The target was the large ribosomal subunit protein uL22.

Target sequence: MANGHRSQIKRERNAVKDTRPSAKLSYARVSVQKACFVLDAIRGKSLDEALAIVMYNPRYASSIIEKLLKSAAANAENNNGMDPSKLYVEECYANKGPTMKRVHPRAQGRAYRIEKRMSHITVVLNER

Starting nanobody, numbered sequentially along the chain: EVKLVESGGGLVQPGGSLRLSCAASGGISNFKLSGWYRQTPGKQRDLVADIYSFGLPKYGDSVKGRFTISRDNTKNTVYLQMNSLKPEDTAVYYCARGERMAGRGRPESYDYWGQGTQVTVSS

The two are predicted to dock like this:
């Protein structure tokens, strides 16, 4: 008979799982700083307001986040049975991804490096 | 006063195509839910398709894969492309638009209705 205390703790943690509708894009070709600039503008906004902000924002990160918002909304409706009219951006964040390094050869034998930063972006919705 | 003006209906042979359009006038341009319903005599209006202002179309089971709803927010117009038409698609088609997102797929949730346009699929 295994330790029932440890099994009970695991069952309690498993019972409190995150069921909130979400969408994530890994390896987005945008830096964490640029992604967070847009995410800060939509955090806590209703879905309708958040979509308006990103759809009329010319930044590249806005187009990525627009797609994530639409995907999370579809998940909320299809998987969770939620009403999109009640959705808001409950949580959103970007984590640093790998940095892609490239070397460009130059005349005179000198080369230099170019760094391409990536991020992992997550958007979480809920009903308000 | 908001008016919905439908166009594109008519007579077509089986297997043919029609494109319905629904333009809105009267000062309201921020419809959050738009859709198409159809009705045959003696029956209730059935959902054909609806779509939010930001996308996410839904279709009735009998039209999936054959019909496509879309909208042009700059023209305040919603479209229904109907392909591979069957005699069973014969009905009066109504444009419906609402100012709220709630109640998708329910006729009572829409605030404005068009006058209807007849679509007849017959050989």
């Amino acid at each position: 008979m295994a330790n029932g205390h440890r099994s009970q703790i695991k069952r309690e943690r498993n019972a409190v799982k995150d069921t909130r509708p979400s969408a994530k894009l890994s390896y987005a070709r945008v830096s964490v700083q640029k992604a967070c600039f847009v995410l800060d503008a939509i955090r806590g906004k209703s879905l309708d307001e958040a979509l308006a902000i990103v759809m009329y924002n010319p930044r590249y990160a806005s187009s990525i986040i627009e797609k994530l918002l639409k995907s999370a909304a579809a998940n909320a409706e299809n998987n969770n049975g939620m009403d999109p009219s009640k959705l808001y951006v409950e949580e959103c964040y970007a984590n640093k991804g790998p940095t892609m390094k490239r070397v460009h050869p130059r005349a005179q034998g000198r080369a230099y490096r170019i760094e391409k930063r990536m991020s992992h972006i997550t958007v979480v919705l809920n009903e308000r | 006063e908001v008016k919905l003006v439908e166009s594109g209906g008519g007579l077509v042979q089986p297997g043919g195509s029609l494109r319905l359009s629904c333009a809105a006038s009267g000062g309201i341009s921020n419809f959050k839910l738009s859709g198409w319903y159809r009705q045959t005599p003696g029956k209730q209006r059935d959902l054909v398709a609806d779509i939010y202002s930001f996308g996410l179309p839904k279709y009735g089971d009998s039209v999936k894969g054959r019909f496509t709803i879309s909208r042009d927010n700059t023209k305040n117009t919603v479209y229904l492309q109907m392909n591979s038409l069957k005699p069973e698609d014969t009905a009066v088609y109504y444009c419906a638009r609402g100012e709220r997102m709630a109640g998708r797929g329910r006729p009572e949730s829409y605030d404005y209705w068009g006058q209807g346009t007849q679509v007849t699929v017959s050989s």

All structures and effects on binding described here were computed, not measured.

## Design 1: F54D

The CDR2 mutation F54D gave a poorer predicted binder than the starting nanobody, which remained the working design. Phe54 had rested against Leu51 in a target helix, whereas the aspartate variant could not be placed reliably. A charged carboxylate was probably ill suited to this hydrophobic surface.

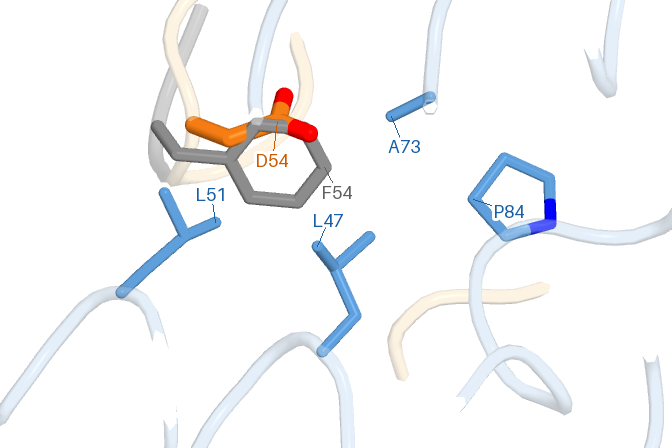
F54D overlaid on the earlier pose near target Leu47, Leu51, Ala73 and Pro84, with the old side chain in gray, the new in orange and target residues in blue. Only one of the repeated predictions is pictured each time, with dashes for its possible hydrogen bonds; only those that persist from model to model count as bonds in the text.

## Design 2: R104F

R104F, in CDR3, also produced a poorer predicted binder and was set aside. Arg104 had formed a salt bridge with target Glu77, which a phenyl ring cannot supply. Losing this charge pair was the likely cause, although the variant's binding mode was uncertain.

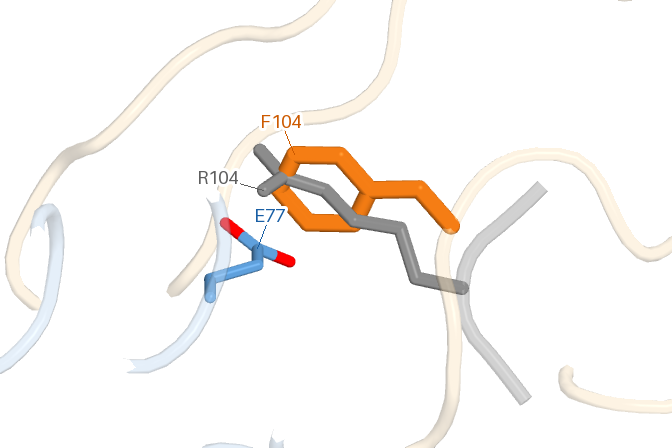
R104F overlaid on the earlier pose beside target Glu77.

## Design 3: M101L

With M101L in CDR3, predicted binding was essentially unchanged, and methionine was retained. Met101 had lain against target Pro84 and Ser85. Leucine kept the Ser85 contact, reached Leu47 and Asp48, and made a main-chain hydrogen bond to Asp48. Meanwhile, binder Lys32 gained contacts with target Leu51 and the Asp48 backbone, and binder Phe54 shifted from Leu51 to Pro84. These exchanges apparently balanced out.

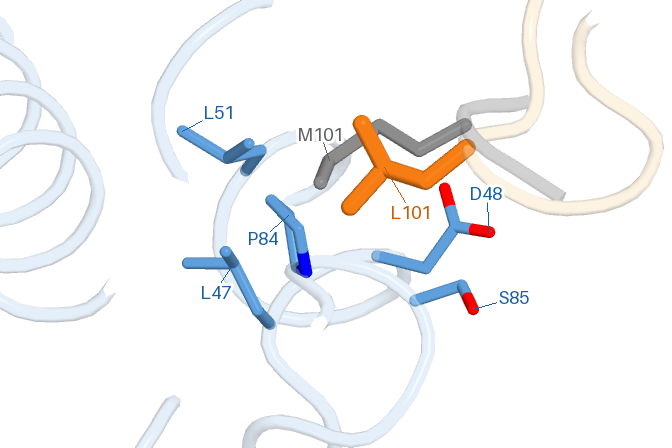
M101L, with the old binder overlaid on the new pose, near target Leu47, Asp48, Pro84 and Ser85.

## Design 4: M101F

The M101F variant was a poorer predicted binder and was not kept. No dependable arrangement emerged to replace the packing of Met101 against target Pro84 and Ser85. Since leucine had been tolerated, the site may accommodate an aliphatic chain more readily than a bulky, rigid ring.

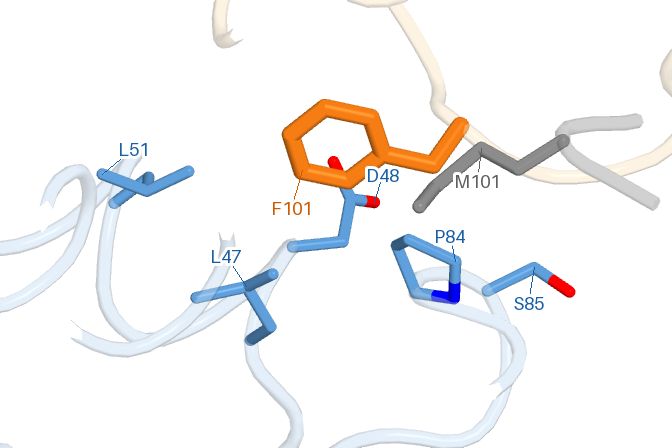
M101F near target Leu47, Asp48, Pro84 and Ser85.

## Design 5: G98S/G103R/S109G

The CDR3 combination G98S/G103R/S109G yielded a better predicted binder and became the working design. Gly103 had made no persistent contact, but Arg103 lay against Asp83 in a target loop and formed a salt bridge with it, while also approaching the like-charged target Lys86. Binder Lys32 gained packing against target Asp48, and Met101 lost its contact with target Pro84. Positions 98 and 109 had no stable target partner before or after. The new salt bridge plausibly helped, but the three mutations could not be credited separately.

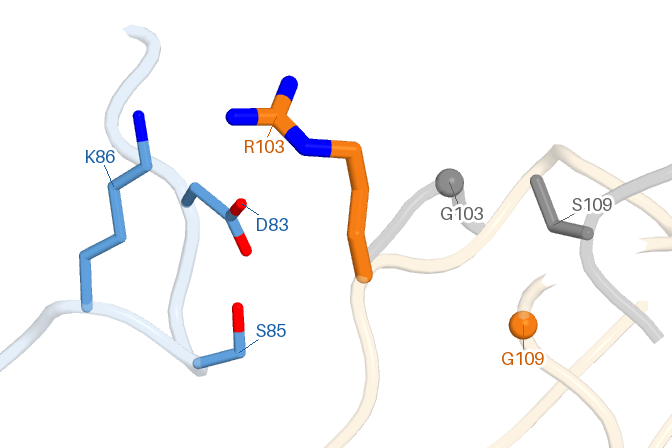
G103R and S109G, shown with target Asp83, Ser85 and Lys86.

## Design 6: K32Y

Introducing K32Y into CDR1 made a far poorer predicted binder, so lysine stayed. Lys32 had both packed against target Asp48 and paired with its charge, and the tyrosine variant had no well-defined pose. A large neutral ring was presumably a poor substitute for a flexible cation beside this carboxylate.

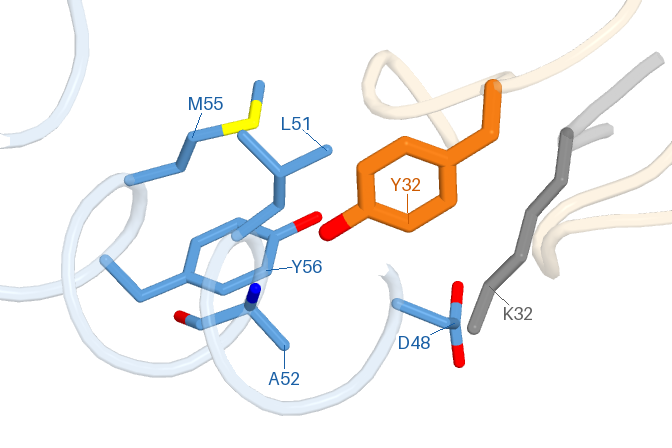
K32Y near target Asp48, Leu51, Ala52, Met55 and Tyr56.

## Design 7: Y52N

Y52N, in CDR2, resulted in a far poorer predicted binder and was discarded. Tyr52 had packed against target Pro84, a pairing of aromatic and proline rings common in proteins. The variant could not be positioned with confidence, perhaps because asparagine lacks that broad nonpolar face.

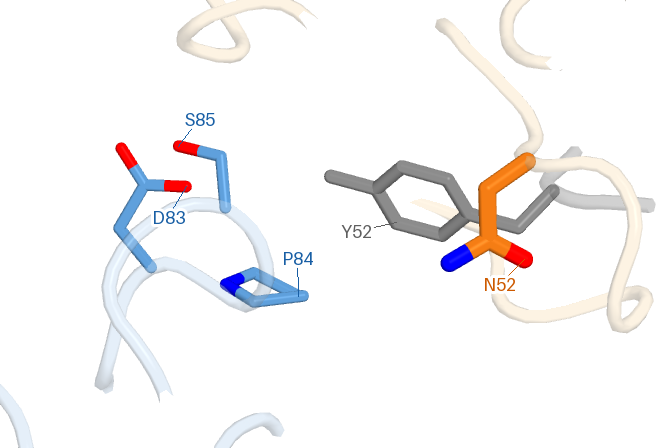
Y52N beside target Asp83, Pro84 and Ser85.

## Design 8: Y52I

The Y52I variant was likewise a far poorer predicted binder, and tyrosine was kept. Isoleucine gave no reliable complex despite being hydrophobic. This suggested that packing against target Pro84 depended on the reach or flat shape of tyrosine.

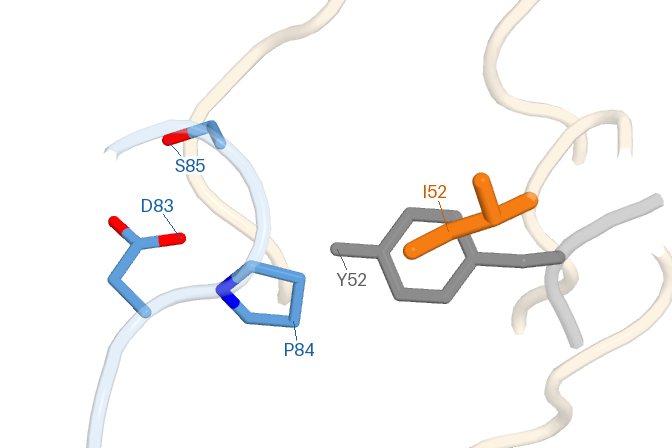
Y52I beside target Asp83, Pro84 and Ser85.

## Design 9: R103S

R103S gave a better predicted binder and was carried into the working design. The salt bridge and packing of Arg103 with target Asp83 gave way to a hydrogen bond from serine to the same residue. Serine may have been favored because it still engaged the carboxylate without bringing a positive charge near target Lys86.

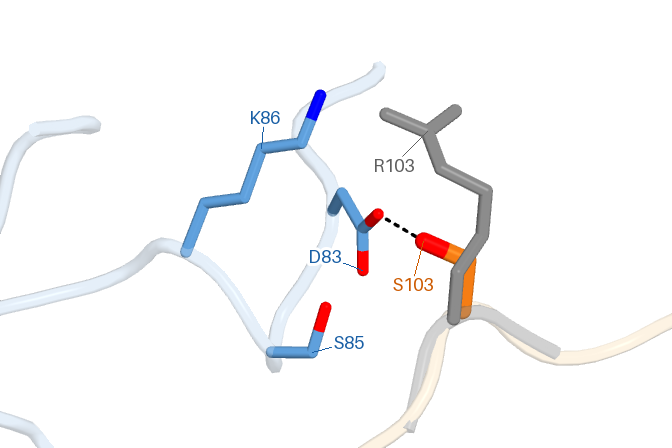
R103S near target Asp83, Ser85 and Lys86.

## Design 10: S53W

With S53W in CDR2, the nanobody became a far better predicted binder and the new working design. Ser53 had no consistent target partner. Trp53 hydrogen-bonded to target Asp48 and lay across Leu51, Ala52 and Met55 on the same helix. The indole probably suited this site by combining a wide hydrophobic surface with a hydrogen-bond donor. Elsewhere, binder Leu56 gained contact with target Pro84 and binder Lys58 formed a salt bridge with Glu77, while Phe54 ceased to pack against target Lys70.

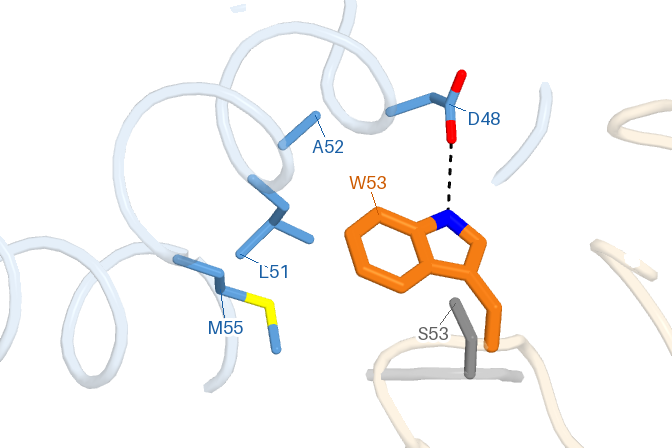
S53W with target Asp48, Leu51, Ala52 and Met55.

## Design 11: S103L

S103L led to a poorer predicted binder and was not adopted. Leucine still touched target Asp83 but could not reproduce the serine hydrogen bond, and the salt bridge between binder Lys58 and target Glu77 also disappeared. The result was consistent with a preference for a small polar group beside Asp83.

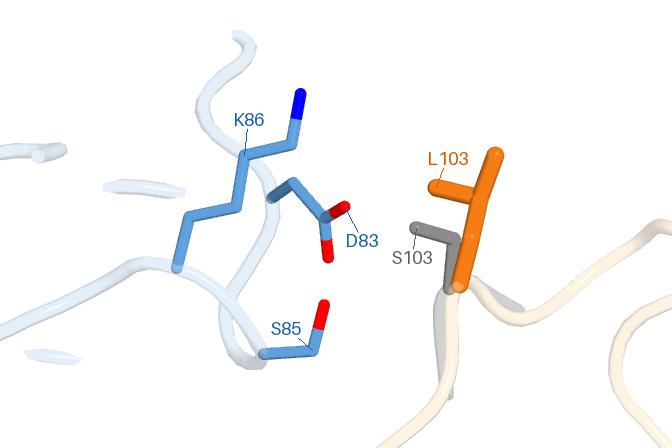
S103L near target Asp83, Ser85 and Lys86.

## Design 12: Y52D

Y52D produced a far poorer predicted binder, leaving the working design unchanged. The ring that had covered target Pro84 was replaced by a short, charged side chain, and no trustworthy pose was obtained. As with asparagine and isoleucine, loss of aromatic packing was the simplest explanation, even with Trp53 now present.

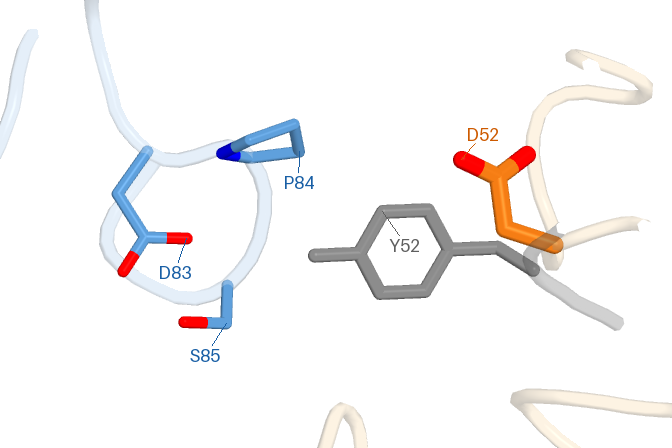
Y52D beside target Asp83, Pro84 and Ser85.

## Design 13: K32A/F54T/R104N

The triple mutant K32A/F54T/R104N was a far poorer predicted binder and was dropped. Lys32 and Arg104 had formed salt bridges with target Asp48 and Glu77, respectively. Phe54 had packed against target Leu47 and Leu51 and made a main-chain hydrogen bond to Lys70. The variant's placement was unresolved, and although both charge pairing and packing probably suffered, the share due to each mutation was unknown.

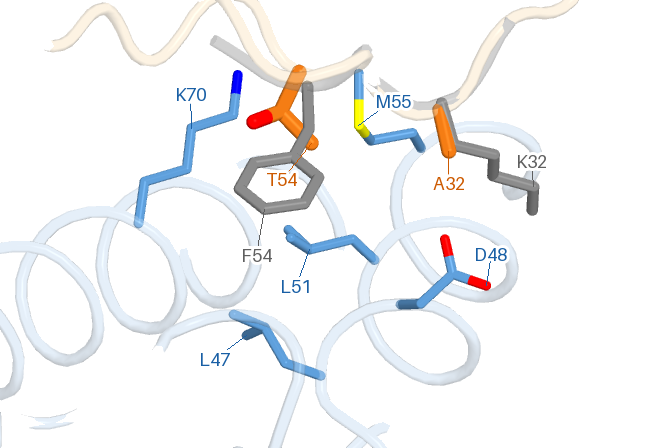
F54T and K32A overlaid on the earlier pose near target Leu47, Asp48, Leu51, Met55 and Lys70.

## Design 14: A102V

A102V, in CDR3, gave a comparable predicted binder, and alanine was retained. Both side chains only grazed target Ser85, suggesting a peripheral position. Binder Leu56 lost its contact with target Pro84, and Lys58 its salt bridge with target Glu77; the contacts did not explain why these losses had no evident cost.

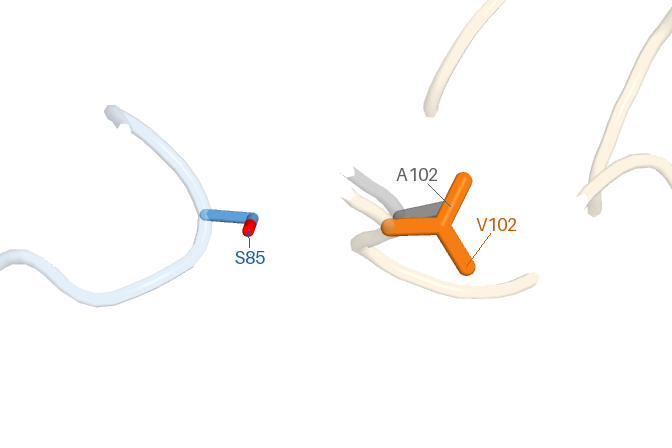
A102V beside target Ser85.

## Design 15: R100G/M101A/S103G

Shortening three CDR3 side chains with R100G/M101A/S103G made a far poorer predicted binder, which was not kept. Position 100 had no lasting target contact in either form. Met101 had packed against target Asp48 and Ser85, whereas alanine only brushed Asp83, Pro84 and Ser85, and Gly103 lacked the hydrogen bond to Asp83. Binder Lys32 also lost its packing against target Asp48, and Trp53 against Leu51 and Ala52, although Phe54 gained packing with target Lys70 and Ala73. The mutations may together have loosened the interface beyond CDR3, but their individual effects were not separated.

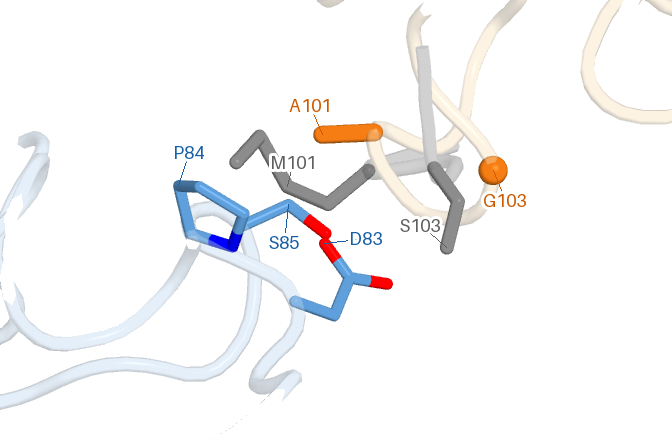
M101A and S103G, with the old binder overlaid on the new pose, near target Asp83, Pro84 and Ser85.

## The final design and the target's preferences

The best design overall was design 10. It carried S53W/G98S/G103S/S109G relative to the starting nanobody and was a far better predicted binder, with a confidently modelled interface.

Final sequence: EVKLVESGGGLVQPGGSLRLSCAASGGISNFKLSGWYRQTPGKQRDLVADIYWFGLPKYGDSVKGRFTISRDNTKNTVYLQMNSLKPEDTAVYYCARSERMASRGRPEGYDYWGQGTQVTVSS

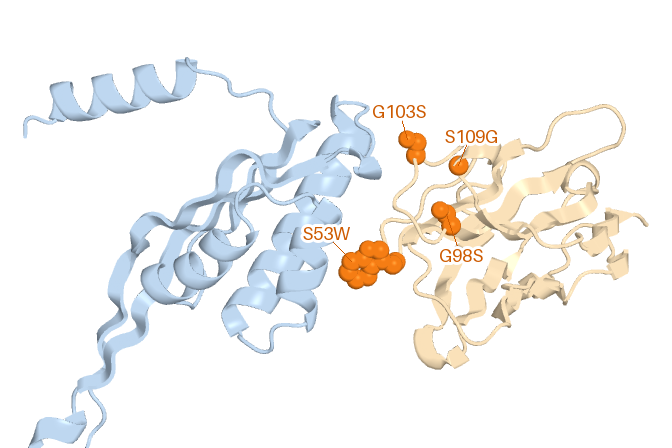
The whole final complex, with the target in pale blue, the binder in pale orange and side chains that differ from the start as orange spheres.

The predictions favored an aromatic and hydrophobic core in CDR2. Binder Tyr52 covered target Pro84, Trp53 spanned Leu51, Ala52 and Met55 while hydrogen-bonding to Asp48, and Phe54 met Leu47 and Leu51. Binder Leu56, which was never varied, lay against target Ala73, Ala74 and Pro84. Around this core, positive side chains were favored opposite the target's acids, with Lys32 at Asp48 and Arg104 at Glu77; the additional bridge from binder Lys58 appeared less essential. In CDR3, the predictions favored methionine or leucine at position 101 and a small, neutral hydrogen-bonding residue, serine, at position 103.

They argued against removing the rings at binder positions 52 and 54, exchanging the charges at 32 and 104 for aromatic groups, and placing phenylalanine at 101. At position 103, both leucine and arginine were less favorable than serine, probably because the first offered target Asp83 no polar partner and the second brought a like charge close to Lys86.